Researcher: How does a small helical protein hold a surface that is greasy in one spot and charged in the next? This patch offers methionine, leucine, proline and alanine to pack against, but a lysine and a glutamate sit among them, and a charge that gets covered needs a partner. The target is a predicted peroxiredoxin from Bacteria, perhaps only one domain of it.
Target sequence: MARILVHITTAPSDTTKAALAFLVAKTIMAEGHQLALFVAGDGVHLLTDKVAQATEGLGTGKLSEHLAAIDAGDAELYFSGLSAKARNIATEDIVLRKAQPAMPAKLVQLTVECDRVLCY
Starting binder, a 94-residue minibinder: HLSDSEFESKVREVKEKLEEMKRYAEAGDKERVREVKREIRELLKEMAKRVSKSQRFEFLDVVMDYFVALVEYGYAEFDEAFYEWIMRQLEKNQ

In silico complex, binder last:
């Protein structure tokens, strides 16, 4: 068992990478590891319903299905409050119900504390 | 808990003070920026103790307005400890 940070900034226009990032996050949980997820930058769009429903990667599946699986578990879920606010995304628009808005210091803390970091 | 009308009134007050802080920041009046920052902080502190579950998302939106303003003005003290305290109060009010 490891605690693994997945940091996602992928823009919605890169549908395969966006879906892959969350497929990897889901797989971390399925392998019995502790997932910490931090979505920032343009990646916060991926957490809105319209974008999540529209995003399917070639060989990396449907984003909406990956997100539902992640939200059903007990992962540590964060999104950048600053990134979301800059994009007029309200916290109530975030489809991960367990996700909390967080500041840059949380990302730094997770980076120091987690065993491994994956960036998408 | 705050009633919906009390909550809405406090949200408007915070937003008005955020506009005031912006005007002082644009004028280069650092002392006034710090004074208004303290006023907003006290309002958000009072609200965090009393917001209901149904008010949580709108409250977080106003909190984010405040922290975005702190980042944009560059010379206001960044309030990381206060953000963490707010999030803990919201957990308690569940």
């Amino acid at each position: 068992m490891a605690r693994i940070l997945v940091h996602i900034t992928t823009a919605p226009s890169d549908t395969t990478k966006a879906a892959l990032a969350f497929l990897v996050a889901k797989t971390i949980m399925a392998e019995g590891h502790q997932l910490a997820l931090f979505v920032a930058g343009d990646g916060v769009h991926l957490l809105t319903d319209k974008v999540a429903q529209a995003t399917e990667g070639l060989g990396t599946g449907k984003l909406s299905e990956h997100l539902a699986a992640i939200d059903a578990g007990d992962a540590e879920l964060y999104f950048s409050g600053l990134s979301a606010k800059a994009r007029n995304i309200a916290t109530e628009d975030i489809v991960l119900r367990k996700a909390q808005p967080a500041m840059p210091a949380k990302l730094v803390q997770l980076t120091v504390e987690c065993d491994r970091v994956l960036c998408y | 808990h705050l009633s919906d009308s009390e909550f809405e009134s406090k949200v408007r007050e915070v937003k008005e003070k955020l506009e005031e802080m912006k005007r002082y920041a644009e004028a280069g009046d650092k002392e006034r920026v710090r004074e208004v920052k303290r006023e907003i902080r006290e309002l958000l502190k009072e609200m965090a103790k009393r917001v209901s579950k149904s008010q949580r998302f709108e409250f977080l939106d106003v909190v984010m307005d405040y922290f975005v303003a702190l980042v944009e003005y560059g010379y206001a003290e960044f309030d990381e400890a206060f953000y963490e305290w707010i999030m803990r109060q919201l957990e308690k009010n569940q």

Modeller: Every structure discussed here is computed, and so is every verdict on binding; nothing has been measured. On the target, Gly81, Leu82, Lys85, Thr91, Glu92, Pro104 and Ala105 lie in helices, Gln100 to Ala102 in a strand, and Ala90 and Met103 in loops. The binder meets them with its helices 3 and 4. In the starting model, binder Asp61 and Asp65 form salt bridges with target Lys85, while Met64 nestles among Gly81, Lys85, Pro101 and Met103. This is the first parent sequence, and a variant replaces it only when predicted to bind better.

Researcher: Does E8Q, made together with A48V, strengthen the binding of the binder to the target?

Modeller: No, binding is predicted to stay about the same, so the parent sequence stands. Glu8 is on binder helix 1 and Ala48 on helix 2, and neither has a lasting contact with the target before or after the change. One mutation removes a charge and the other adds a little bulk, but both act away from the interface, which probably explains the flat result.

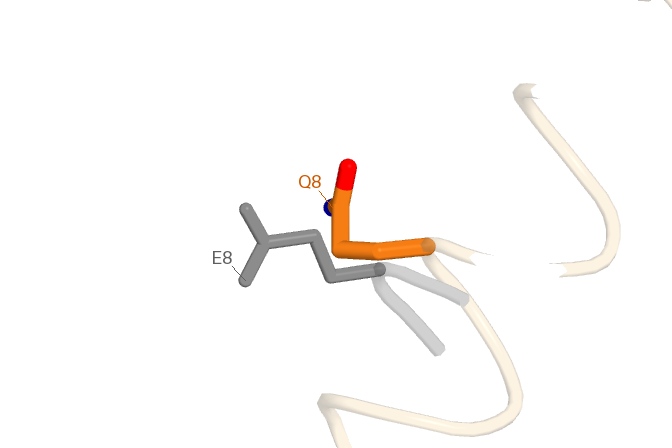
E8Q, with the old side chain in gray and the new one in orange; no target residue, which would be blue, is close enough to be drawn. Only one of the repeated predictions is pictured each time, with dashes for its possible hydrogen bonds; the discussion ignores those that don't recur across predictions.

Researcher: I'm curious whether F67W plus E80W leaves the target bound more firmly than the parent sequence does.

Modeller: Less firmly, by prediction, and the parent stays. There, Phe67 on helix 3 lies against target Met103, and Glu80 on helix 4 lies against Ala105. With tryptophan at both positions, the model no longer settles on a trustworthy placement, so no new contacts can be read. A likely reason is size: two large aromatic side chains may be more than this part of the interface can take.

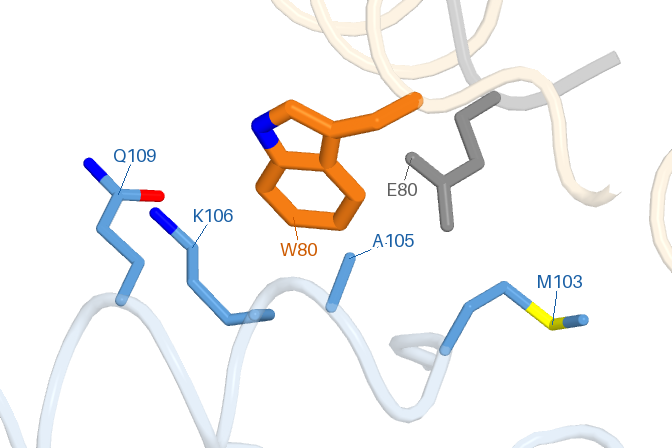
E80W, near target residues Met103, Ala105, Lys106 and Gln109.

Researcher: Sort the variant with D61E and M64E into one of three bins: stronger binder, weaker binder, or no change.

Modeller: Weaker binder, as predicted; the parent is kept. Asp61 gives up a modelled salt bridge with target Lys85, and Met64 gives up its central place against Gly81, Lys85, Pro101 and Met103. Neither glutamate has a dependable position in the new model. D61E keeps its charge, whereas M64E puts a charge where an oily side chain sat, which plausibly hurts. The two mutations can't be separated, though.

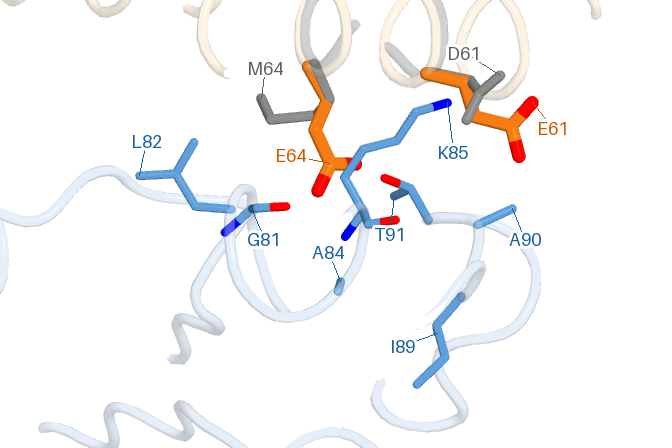
M64E and D61E, laid onto the earlier design's pose, near target residues Gly81, Leu82, Lys85, Ala90 and Thr91.

Researcher: Does D65G with M87E undermine what the parent sequence already does well against the target?

Modeller: Yes, it is predicted to undermine it, and the parent is unchanged. Asp65, on helix 3, packs along target Lys85 and forms a salt bridge with it. Glycine has no side chain to do either, a probable cause of the loss. Met87, on helix 4, only grazes Gln100 and Pro101 in the parent, and its replacement can't be placed reliably.

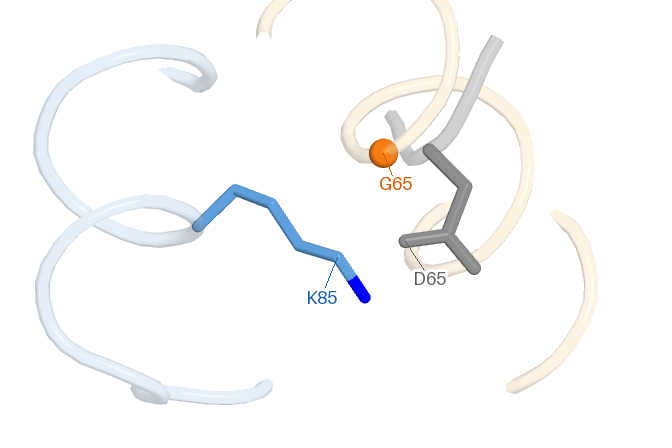
D65G, beside target residue Lys85.

Researcher: Might the variant carrying D65N and M87F be expected to bind the target more poorly?

Modeller: Yes, poorer binding is expected, and the parent carries on. Asparagine is close to aspartate in size but has no charge, so the salt bridge between Asp65 and target Lys85 is no longer possible. That may matter here, although M87F also adds an aromatic ring near Gln100 and Pro101. With the predicted complex uncertain, the blame can't be divided.

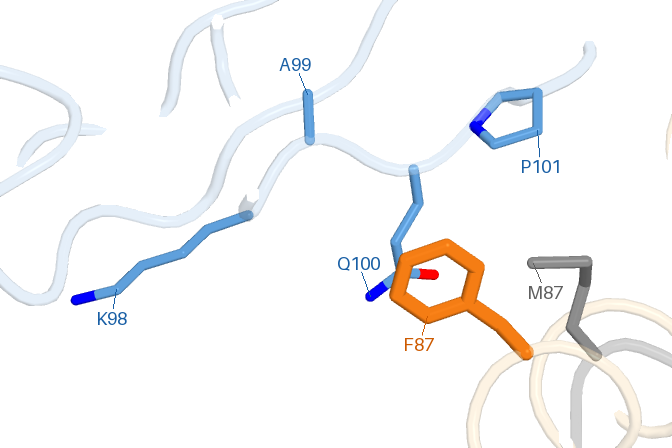
M87F, near target residues Lys98, Ala99, Gln100 and Pro101.

Researcher: Is the variant with D61G and Y83R a gain or a loss for binding, in your view?

Modeller: Seemingly a loss, on the predictions, so the parent remains. D61G removes the side chain that pairs with target Lys85. Tyr83, on helix 4, hydrogen-bonds to the backbone of Pro101 and rests on Met103; arginine swaps that aromatic ring for a positive charge. Losing the acid near a lysine is a reasonable suspect, but the model gives no firm pose to check it against.

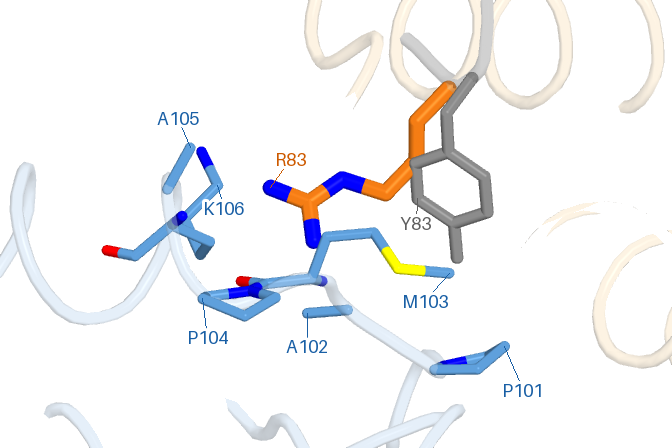
Y83R, laid onto the earlier design's pose, near target residues Pro101, Ala102, Met103 and Ala105.

Researcher: Does pairing F57R with Y83F strengthen the binder's hold on the target?

Modeller: No, the predicted binding stays about the same, and the parent is retained. Phe57, on helix 3, lies against target Thr91 and Glu92. Arg57 keeps Thr91 and hydrogen-bonds to the backbone of Thr91, Ile94 and Arg97. Phe83 loses tyrosine's hydrogen bond to Pro101 but touches Pro101, Ala102 and Met103. The new polar contacts at one position may offset the lost hydroxyl at the other.

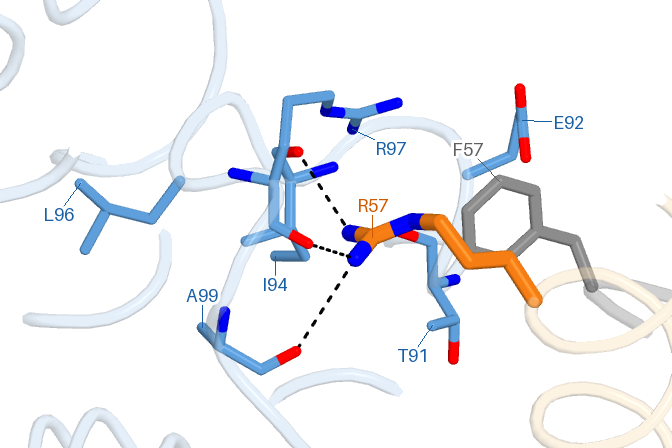
F57R, near target residues Thr91, Glu92, Ile94 and Arg97.

Researcher: And would F57N combined with F67A leave the target bound more firmly than the parent does?

Modeller: Yes, more firmly, and by a large predicted margin; this variant becomes the parent sequence. Asn57 still touches target Thr91 but leaves Glu92, and Ala67 still touches Met103. Nearby, Asp61 exchanges its salt bridge with Lys85 for a side-chain hydrogen bond to the backbone of Thr91, while its own backbone hydrogen-bonds to Lys85. Smaller side chains may relieve crowding, but the contacts alone don't account for so large a gain, nor say which mutation drives it.

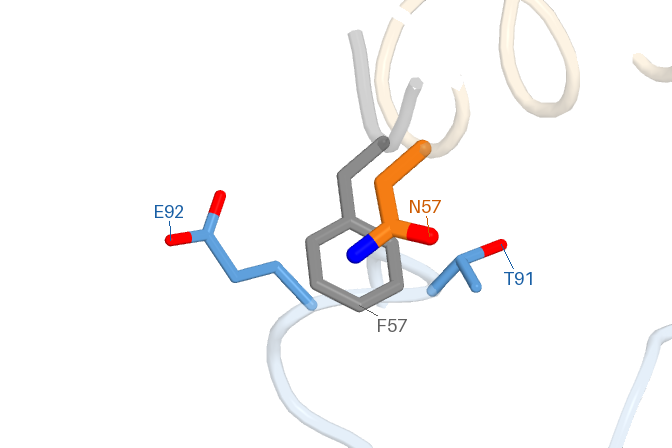
F57N, near target residues Thr91 and Glu92.

Researcher: Starting from that new parent, which bin suits V68D plus E80L: stronger, weaker, or no change?

Modeller: Weaker binder, and far weaker by prediction; the parent holds. Val68, on helix 3, packs against target Lys85, and Glu80 sits against Ala105. An aspartate close to a lysine sounds attractive, yet the model finds no secure arrangement for this pair. E80L also trades an acid for an oily side chain, and that lost charge may contribute.

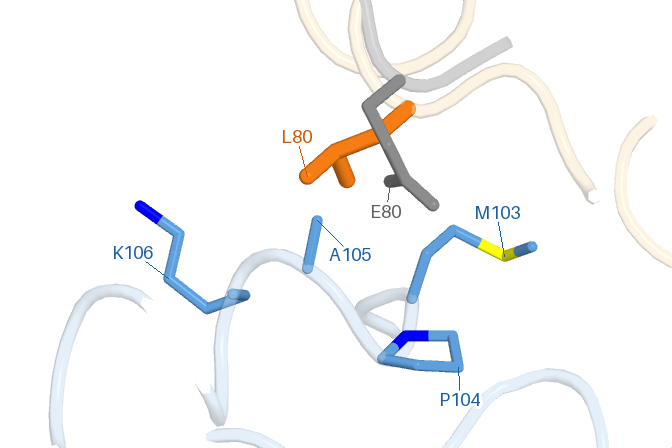
E80L, laid onto the earlier design's pose, near target residues Met103, Pro104, Ala105 and Lys106.

Researcher: Does V68A with E80D undermine what the parent does well?

Modeller: No, it is predicted to build on it, with a plain improvement, and it becomes the new parent. Ala68 now just brushes target Leu82 and Lys85, Asp80 keeps its contact with Ala105, and Asp61 loses touch with Ala90. The contacts are thinner overall, so they don't explain the gain. Reduced bulk at position 68 is one possible reason, with the negative charge at position 80 preserved.

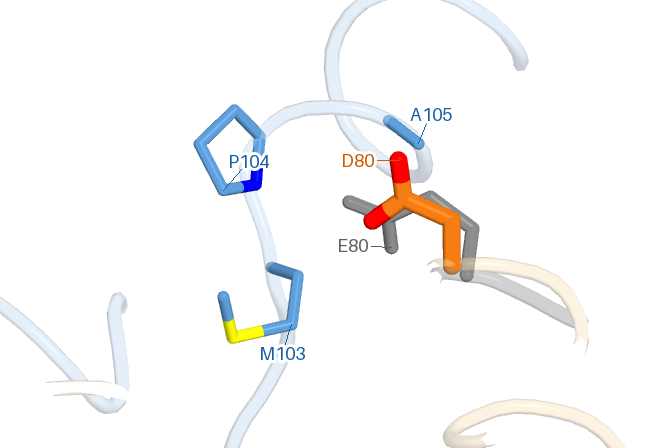
E80D, near target residues Met103, Pro104 and Ala105.

Researcher: Might Q55M and A69I, added to this parent, be expected to weaken binding?

Modeller: No; binding should be similar, and the parent stays as it is. Both residues are on helix 3, but neither has a steady contact with the target in either version. Small shifts appear elsewhere: Asp61 regains Ala90 and Met64 reaches Pro101, while Phe78 leaves Met103 and Tyr83 drops its hydrogen bond to Pro101. These gains and losses may simply cancel.

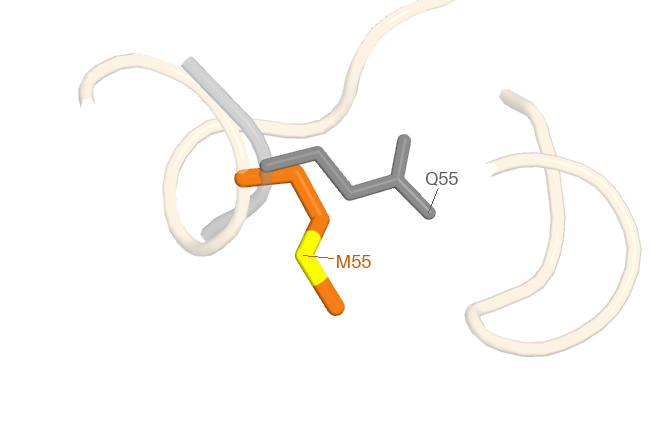
Q55M, with no target residue close enough to be drawn.

Researcher: Would you call D65S together with F78L a gain or a loss?

Modeller: Seemingly neither; the predictions make it a wash, and the parent is kept. Ser65 replaces the salt bridge to target Lys85 with a hydrogen bond, so a polar link to the lysine survives, which may be why little is lost. On helix 4, Leu78 keeps Phe78's contact with Met103 and adds Pro104. Asp61 regains Ala90, but its backbone no longer hydrogen-bonds to Lys85.

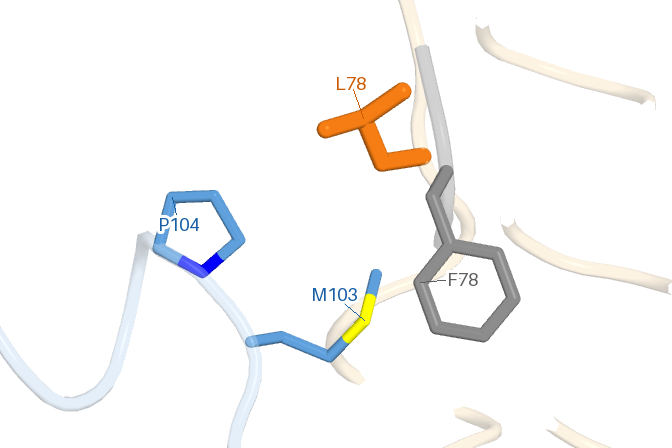
F78L, near target residues Met103 and Pro104.

Researcher: Does D61E, now joined by M87I, make for stronger binding?

Modeller: No, the predicted binding gets much weaker, and the parent continues. Here the side chain of Asp61 hydrogen-bonds to both the backbone and the side chain of target Thr91, and its backbone bonds to Lys85. Glutamate has the same charge but is longer, and that extra length may not suit the spot. Met87, which lies against Gln100, changes as well, and the model can't place either new residue with assurance.

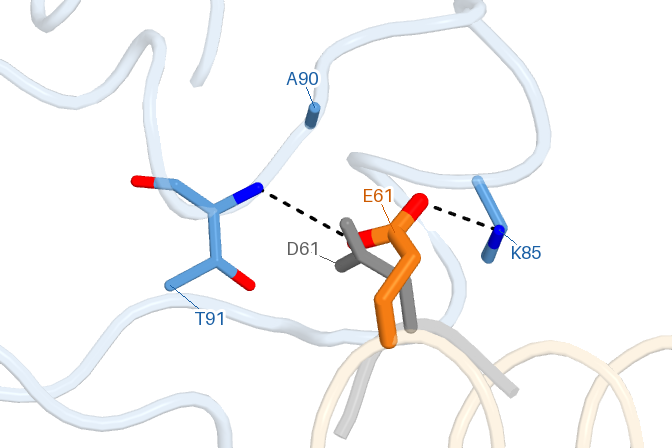
D61E, near target residues Lys85, Ala90 and Thr91.

Researcher: What about R56N and M64R: is the target held more firmly than by the parent?

Modeller: Far less firmly, according to the predictions, so the parent stands. Arg56, on helix 3, hydrogen-bonds to target Gln100, and Met64 packs against Gly81, Lys85 and Met103. M64R sets a positive charge near the positive Lys85, and like charges repel. That is a plausible cause, but the shorter Asn56 may also fail to reach Gln100, and the modelled pose is too uncertain to tell.

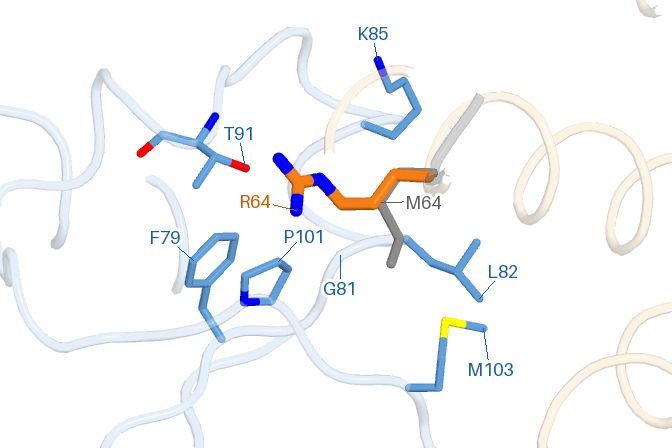
M64R, laid onto the earlier design's pose, near target residues Gly81, Leu82, Lys85, Pro101 and Met103.

Researcher: Put R56Y with N57Y in a bin: stronger, weaker, or unchanged.

Modeller: Weaker binder, by a wide predicted margin; no change of parent. Tyr56 makes no steady contact, so Arg56's hydrogen bond to target Gln100 is gone. Tyr57 stays against Thr91 and Glu92 and even adds a hydrogen bond to Arg97. The lost bond may play a part, but the contacts don't explain a drop this large.

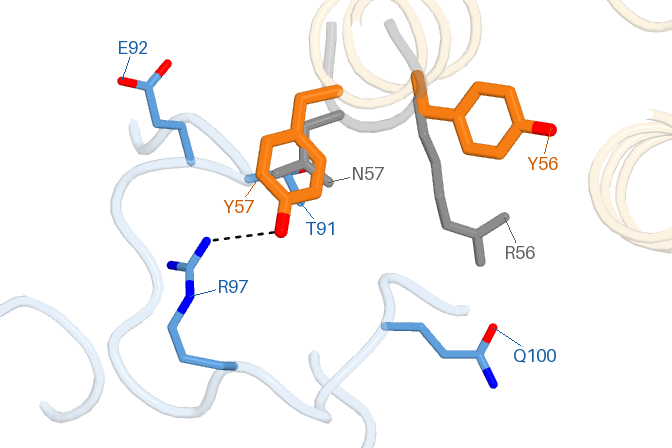
N57Y and R56Y, near target residues Thr91, Glu92, Arg97 and Gln100.

Researcher: Does L60W alongside E84Y damage what the parent has in place?

Modeller: Yes, it is predicted to undermine it badly, and the parent is untouched. Trp60, on helix 3, still rests on target Pro101, as Leu60 does. Tyr84, on helix 4, gains packing and hydrogen bonds to the backbone of Ala105 and Lys106, where Glu84 had no steady contact. Tyr83, however, loses its bond to Pro101. The contacts look richer overall, so they don't explain the result; the added bulk is only a suspicion.

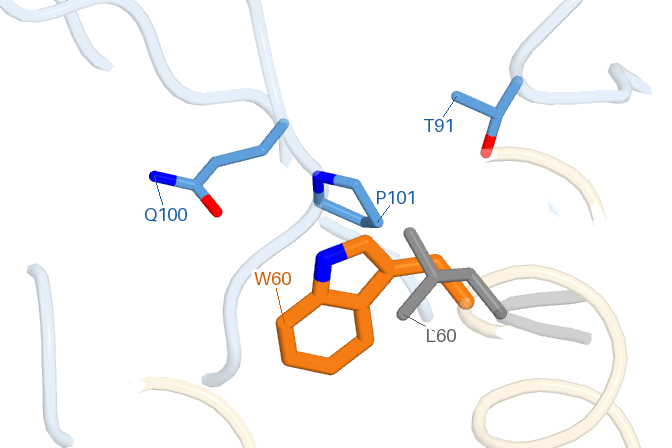
L60W, near target residues Thr91, Gln100 and Pro101.

Researcher: Might D61V with A68G be expected to bind more poorly?

Modeller: Yes, much poorer binding is expected, and the parent is retained. Valine can't replace the hydrogen bonds that Asp61's side chain makes to target Thr91, which probably costs something. Ala68 merely skims Leu82 and Lys85, but glycine there could also loosen helix 3. The prediction offers no settled pose for either residue.

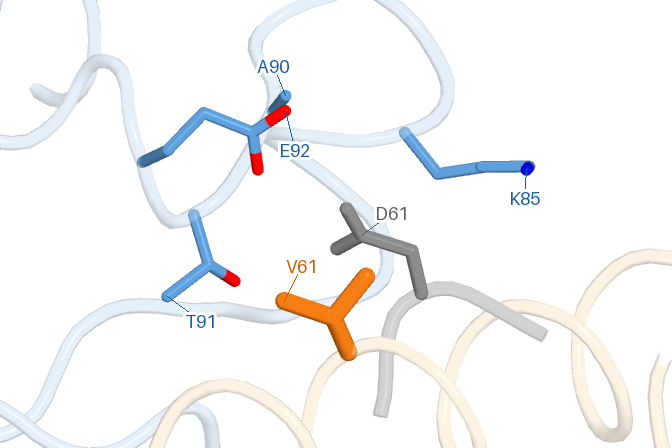
D61V, near target residues Lys85, Ala90, Thr91 and Glu92.

Researcher: Is D79A plus D80E a gain or a loss for binding?

Modeller: Seemingly a gain, a plain one by prediction, and this variant becomes the parent sequence. Ala79, on helix 4, lightly touches target Met103, where Asp79 had no steady contact. Glu80 keeps Ala105, adds Met103, and hydrogen-bonds to the backbone of Ala105. The longer acid may reach what Asp80 could not. Met64 also gains Leu82, while Val71 loses Leu82 and Phe78 loses Met103.

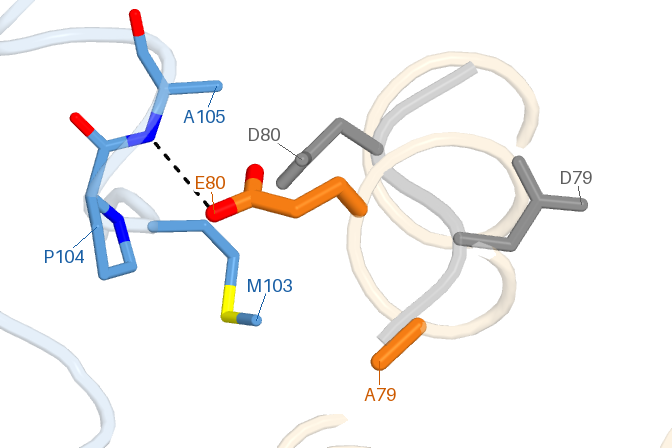
D80E and D79A, near target residues Met103, Pro104 and Ala105.

Researcher: Which sequence is best overall, then?

Modeller: That last one, predicted to bind far better than the starting binder. It carries F57N, F67A, V68A and D79A, and position 80 is back to its original glutamate.
Final binder: HLSDSEFESKVREVKEKLEEMKRYAEAGDKERVREVKREIRELLKEMAKRVSKSQRNEFLDVVMDYAAALVEYGYAEFAEAFYEWIMRQLEKNQ

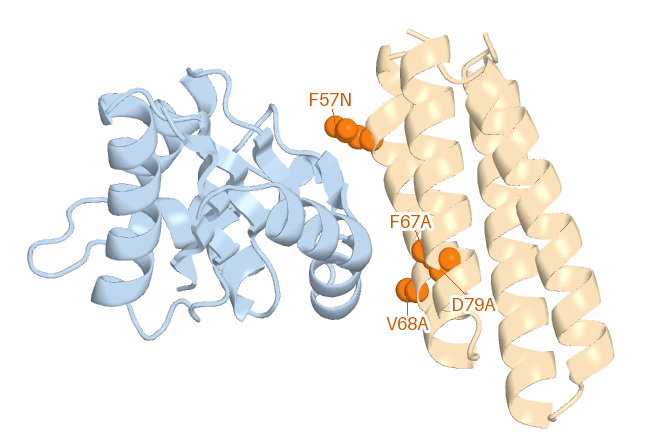
The whole final complex, with the target in pale blue, the binder in pale orange, and the side chains that differ from the start as orange spheres.

Researcher: What does this target want from a binder?

Modeller: The predictions favor an acid at position 61, bonded to target Thr91 and Lys85. Every replacement tried there, even glutamate, coincides with a loss, though always with a partner mutation. Position 65 needs a polar partner for Lys85: aspartate serves, serine holds level, and the glycine and asparagine variants fall behind. Position 64 suits an uncharged, oily side chain among Gly81, Leu82, Lys85 and Met103, since both charged replacements come with losses.

Along the rest of helix 3, the predictions favor keeping Arg56 for Gln100 and Leu60 for Pro101. They also favor modest side chains at 57, 67 and 68: asparagine, then alanine twice. On helix 4, position 80 does best with an acid near Ala105, and Tyr83 serves Pro101 and Met103, though phenylalanine holds level in one variant.

What to avoid is tryptophan at 60, 67 or 80, charge at 64, and the loss of the acid at 61. Mutations away from the interface change little. Because the mutations always come in pairs, each of these lessons is a lean, not a proof, and a fuller set of contacts does not guarantee a better prediction.